Q: The target is a bacterial OmpR/PhoB-type domain-containing protein.

Target sequence: MSMKDMDYQLHGFMIGKEIHFDIDNGRIYRLPASGTERSFIFGSIFFNGTMLQLFIYLLLHARHKKVTKDELLKNVWEENNLIPSTQRLWQVLNNLNKKLHLLGLPGDFILNMKGSGYIINYVDVTPIYYRISDLSLTSGREKE

Starting binder: QEVTFEYNGITFDVEVEIDEDDGDEAIIARADSSEIRVSDKPALAKLFLEVKDKARELFAASR

Here is the predicted structure of the unmutated complex.
Amino acid sequence: MSMKDMDYQLHGFMIGKEIHFDIDNGRIYRLPASGTERSFIFGSIFFNGTMLQLFIYLLLHARHKKVTKDELLKNVWEENNLIPSTQRLWQVLNNLNKKLHLLGLPGDFILNMKGSGYIINYVDVTPIYYRISDLSLTSGREKE
Amino acid sequence: QEVTFEYNGITFDVEVEIDEDDGDEAIIARADSSEIRVSDKPALAKLFLEVKDKARELFAASR
């Protein structure tokens, strides 16, 4: 399969069965899967700015290996013409984890491996792509 | 902040965090699944949008 061709564009990620991260709109949604849970959780988080870029980077690069603090400061702050700060990184990571916890994800969804880096501590994270020919039909249900 | 309200006969426990300076927003609604009668995805999405709008309304009124 030619998934890396320009024929496909990354749309976002599925996290578990109910959570959809939509990169283009900077939103993460939780809609219940029918009949499988005792409690019904709906959720919407809107990210902007640095938190959005940080989450995208972690989902792309930290699902199977750690990423370092310096890598995050470079790619999320410096590459976006922002002043890097370890304190600011920690604040943004903590706030991101808190918001993800509100959606029902574990409080350590982004795990700090002290002295070593950060990793996505969740196995069921799946990238979602659209074919380029489908972009004119972008109002589909997948974006809920 | 947490609010609890009834909408269409369903009790929702809703968490609302809105940061107007940063533009970040989180709205999370929970209900007992035995109270939910809709099962298709468009109907669930519509219910969520209505609950989200109600939650914003109550949050703004609470200051």

A: All structures and binding effects discussed here are computed, not measured.

Q: With the starting binder as the reference, what does the swap A45K do?

A: Predicted affinity is essentially unchanged, so the reference stays. In the binder's helix, alanine only grazes target L31, while the longer lysine rests against it, to no evident benefit.

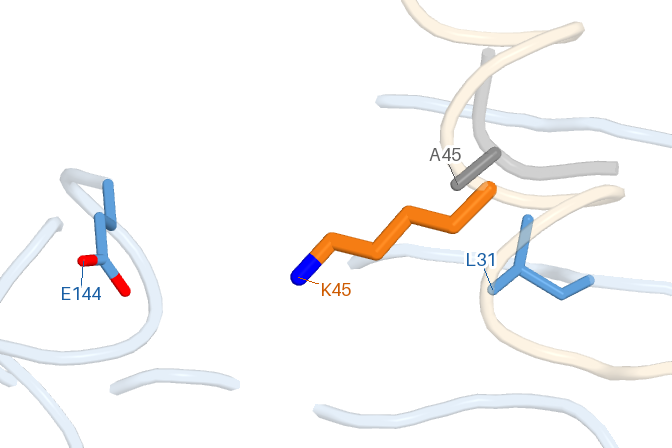
A45K is shown near target L31 and E144, with the old side chain gray, the new one orange and target residues blue. Here and below, any dashes link polar atoms that lie close in one sampled model; only those that persist from model to model count as bonds in the text.

Q: What about I28Y, in the binder's third strand?

A: It is predicted to destabilize the complex and is dropped. Isoleucine sits against target G43, L102 and L103. Tyrosine may be too bulky there, though the variant has no reliable pose to confirm this.

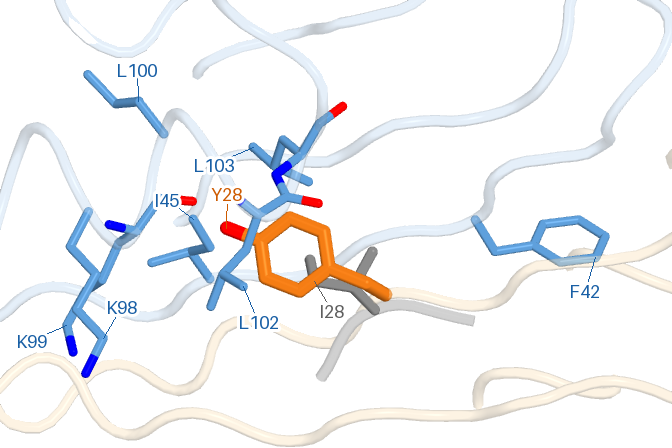
I28Y is overlaid on the earlier pose, near target F42, I45, L102 and L103.

Q: And D24I with E25F, in the same strand?

A: The pair is a predicted loss. In the reference, binder D24 hydrogen-bonds to the backbone of target N48, and binder E25 pairs backbones with target F46. The variant cannot be placed confidently, and neither swap can be blamed alone.

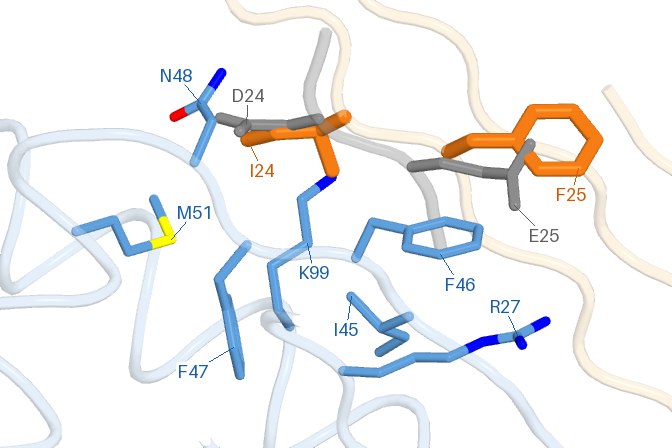
D24I and E25F appear with target F46, F47, N48 and K99.

Q: How does L47Y fare in the helix?

A: It is expected to reduce affinity. Leucine only brushes target F42, and the variant's pose is uncertain, so the contacts leave the cause open.

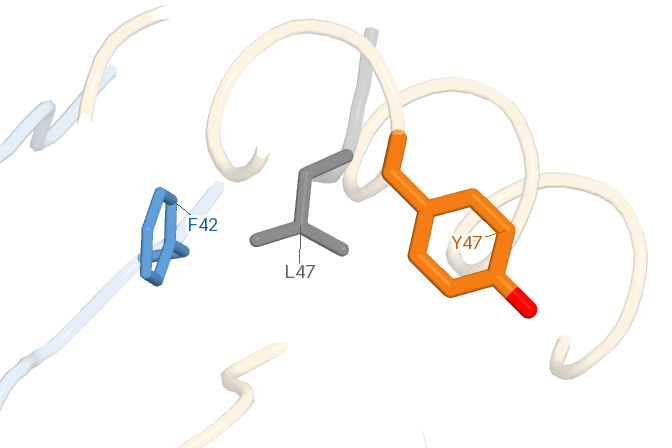
L47Y is shown beside target F42.

Q: What happens with A31V, in the third strand?

A: This step brings a large predicted gain and becomes the reference. Valine keeps the backbone hydrogen bond to target F40 and adds contact with target F42, plausibly reinforcing the strand pairing with nonpolar packing. Binder I36 also reaches F42, and binder V38 meets target P32 and S34, although binder E17 and L44 each lose a contact.

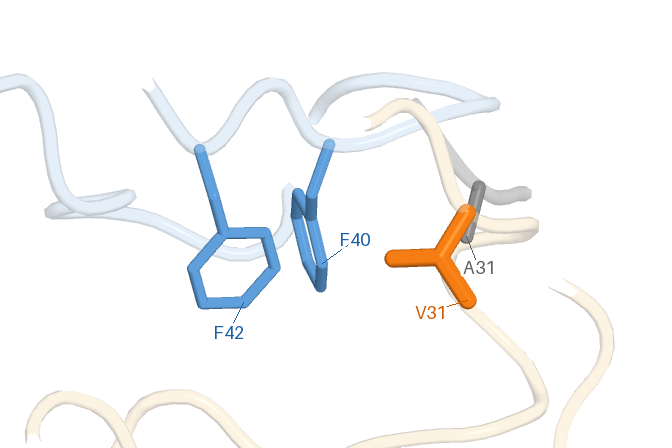
A31V is shown with target F40 and F42.

Q: What does I36T do in the binder's loop?

A: It is predicted to destabilize the complex greatly. Isoleucine lies against target F40 and F42, whereas the smaller, more polar threonine makes no lasting contact. Binder V31 loses F42 too, suggesting that this aromatic patch needs hydrophobic cover.

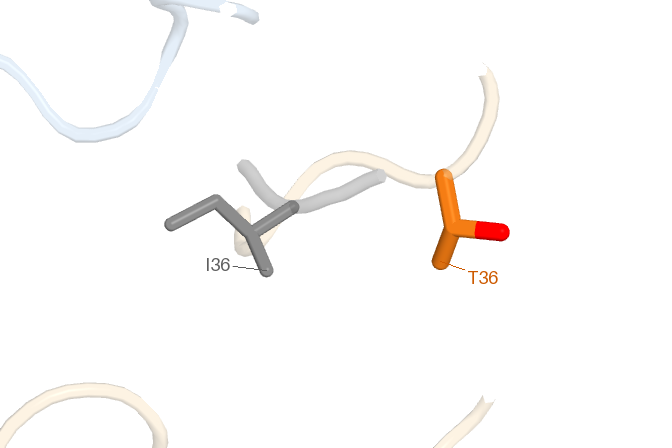
I36T is shown with the old binder overlaid on the new pose and no target residue close enough to draw.

Q: And if G23A accompanies I36T?

A: Again the predicted loss is large. Binder G23 skims target F46 in the reference, but the variant has no dependable pose. Alanine evidently fails to rescue the threonine swap.

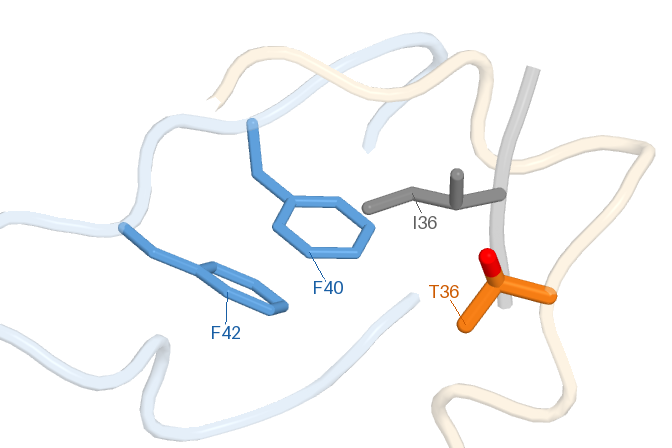
I36T appears with target F40 and F42.

Q: What about D24E, in the third strand?

A: Affinity is expected to fall. Glutamate keeps contact with target F47, reaches M51 and forms a salt bridge with K99, but gives up the hydrogen bond to the target's N48 backbone. That bond may depend on aspartate's shorter reach and outweigh the additions.

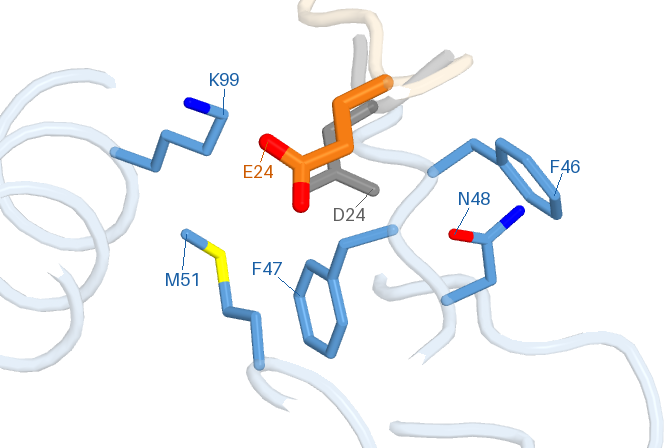
D24E is shown among target F47, N48, M51 and K99.

Q: How do D21E and F48L fare together?

A: They are predicted to stabilize the complex, and both enter the reference. Loop position 21 has no steady contact before or after. In the helix, leucine retains target F42 and G43 while releasing L31 and S44. Elsewhere, binder D19 gains a salt bridge to target K99, and binder S33 loses hydrogen bonds. Neither swap can be credited separately.

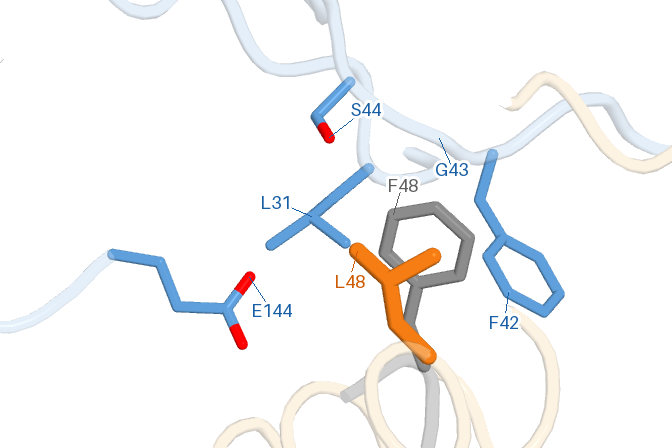
F48L is shown with target L31, F42, G43 and S44.

Q: What does K52L do, further along the helix?

A: It is expected to enhance affinity and is carried forward. Lysine hydrogen-bonds to target S44 but sits near the positive target R27. Leucine instead lies against target F42 and G43. Relief of repulsion and added nonpolar packing probably repay the lost bond.

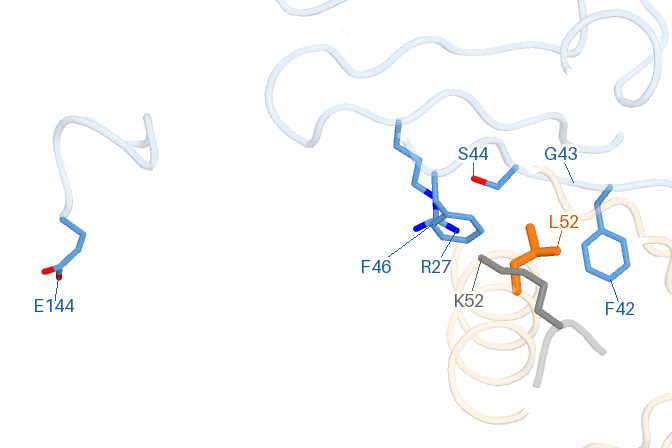
K52L appears with target R27, F42, G43 and S44.

Q: What about the loop swaps E2K and V38E?

A: Together they give a large predicted loss. Neither position holds a steady target contact in the reference or the variant, so direct contacts do not explain it. Elsewhere, binder E15 leaves target L102, and binder E17 loses its salt bridge to target K98.

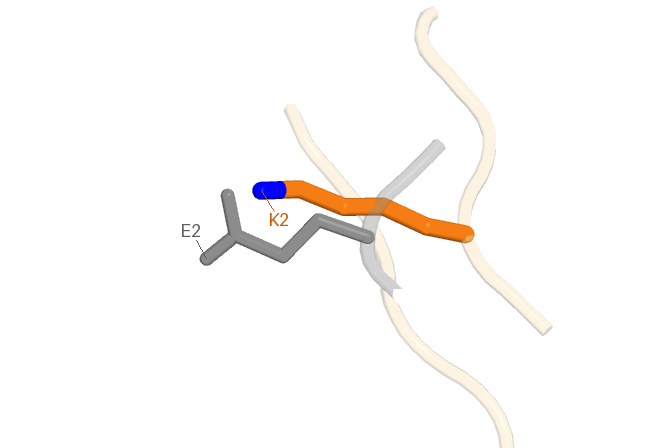
E2K is shown with the old binder overlaid on the new pose and no target residue within drawing range.

Q: And D24E combined with R56F, in the helix?

A: This step is expected to reduce affinity sharply. Glutamate again forfeits the bond to the target's N48 backbone, while phenylalanine loses arginine's contact with target F46. Either change could contribute.

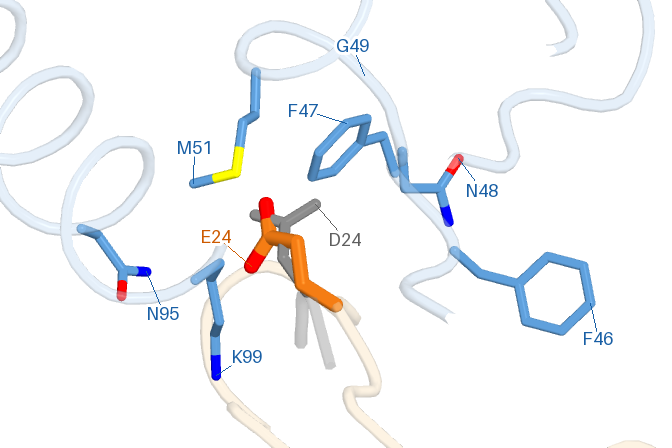
D24E is shown near target F47, N48, M51 and K99.

Q: How does S33K with V38E turn out?

A: The pair is predicted to destabilize the complex strongly. The loop lysine keeps backbone pairing with target R38 and touches more of the target, including E37 and S39, but trades serine's other bond to R38 for one to G35. Binder position 38 still has no steady partner. Both steps containing V38E fare badly, which casts suspicion on it without isolating it.

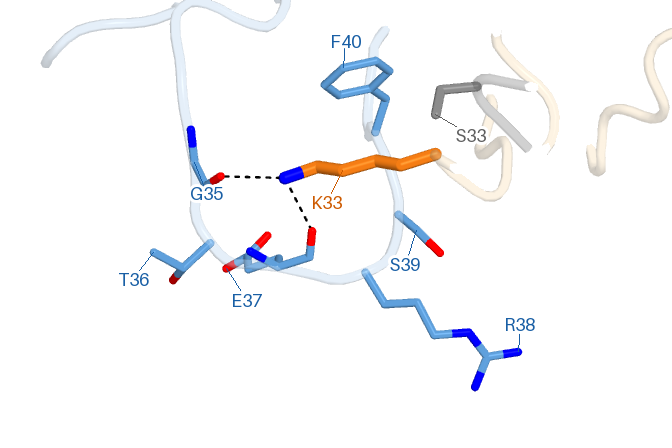
S33K is shown along target residues G35 to F40.

Q: What does D22E do, in the loop before the third strand?

A: It is a predicted loss. Both acids make a backbone hydrogen bond to target N48 and a salt bridge to target R88. The longer chain may shift the neighboring strand, since binder E15, E17 and D19 lose packing against target L102, K98 and N95, respectively.

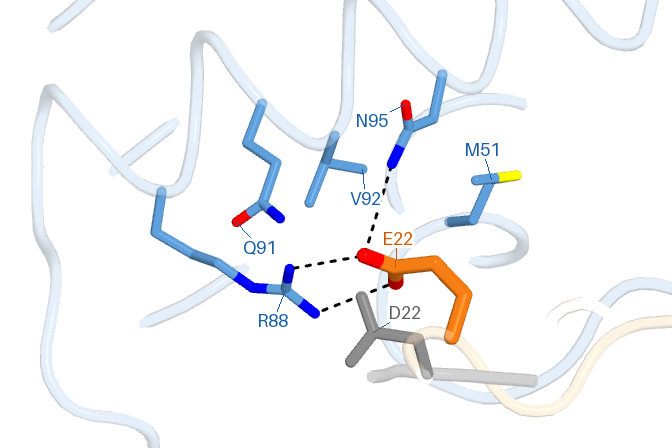
D22E appears with target R88, Q91, V92 and N95.

Q: And D53E, in the helix?

A: Expected affinity drops steeply. Aspartate forms a salt bridge with target R27, which glutamate hardly reaches. With the charge unchanged, the likely issue is where the extra carbon places the acid group.

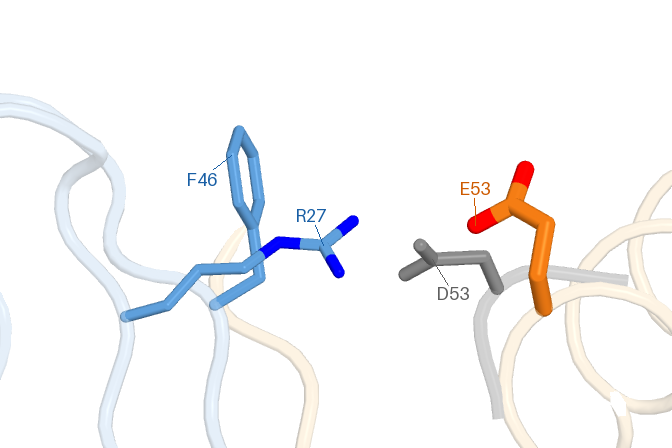
D53E is shown with target R27 and F46.

Q: What about G23Q, at the start of the third strand?

A: The predicted loss is large. Glycine grazes target F46 and N48, and glutamine adds only a faint touch of F47, while binder E15, E17 and D19 lose packing. Glycine may permit a backbone shape that larger residues resist.

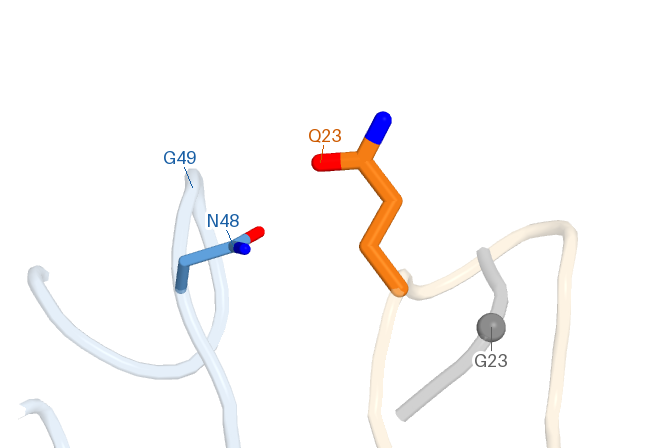
G23Q is shown beside target N48 and G49.

Q: How does D22G fare?

A: It is predicted to destabilize the complex markedly. Both the salt bridge to target R88 and the backbone bond to target N48 disappear. Glutamate keeps these and costs less, suggesting that the acid anchors this loop and aspartate fits best.

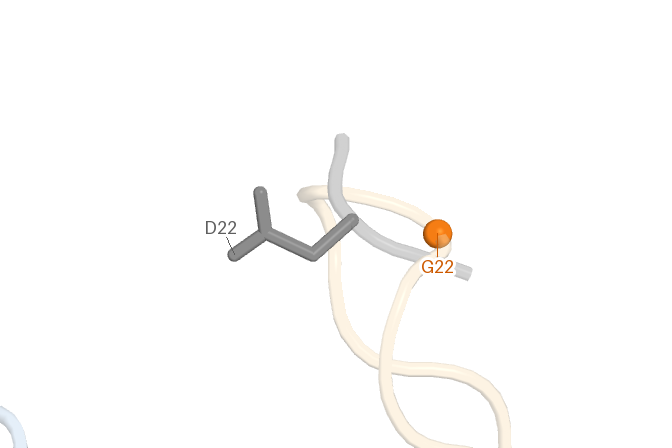
D22G is shown with the old binder superimposed on the new pose and no target residue near enough to draw.

Q: What does R56F do alone?

A: It is expected to reduce affinity greatly, even without D24E. Arginine lies against target F46, whereas phenylalanine merely brushes target S44. A rigid ring apparently cannot reproduce the fit of the long, flexible chain.

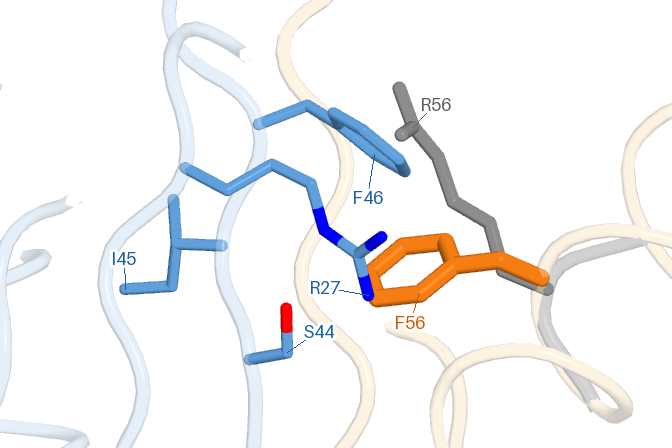
R56F is shown near target R27, S44 and F46, with the old binder overlaid on the new pose.

Q: Which design comes out best overall?

A: The reference carrying D21E, A31V, F48L and K52L, a large predicted gain over the start, with a confidently modelled interface.

Its sequence: QEVTFEYNGITFDVEVEIDEEDGDEAIIARVDSSEIRVSDKPALAKLLLEVLDKARELFAASR

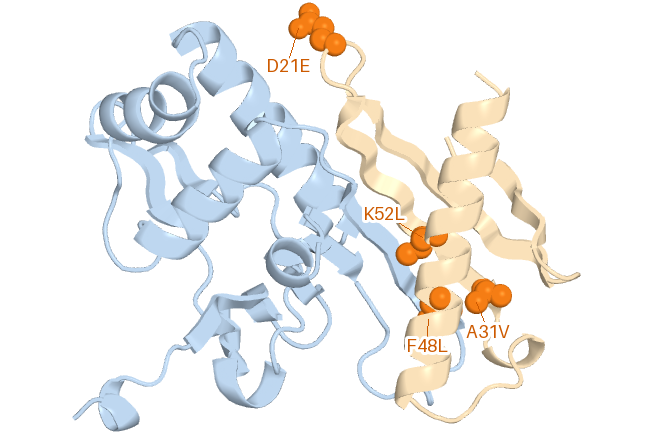
The final complex shows the target in pale blue, the binder in pale orange and side chains changed from the start as orange spheres.

Q: What does this target want from a binder?

A: The predictions favor a strand whose positions 25, 27, 29 and 31 pair backbones with target F46, S44, F42 and F40. Around it they favor aliphatic side chains: binder V31 and I36 at the target's F40 and F42 patch, binder I28 against target L102 and L103, and binder L52 on target F42. Binder L48 joins this cluster, though its own benefit is not isolated.

At the edges, they favor short acids, with binder D22 facing target R88, D24 bonding to the target's N48 backbone and D53 facing target R27. Binder E17 and D19 pair with target K98 and K99, and binder G23 and R56 are best retained.

They disfavor lengthening binder D22, D24 or D53 to glutamate, putting the aromatic rings tried at binder positions 28, 47 or 56, making position 36 polar, and leaving a lysine at position 52 beside target R27.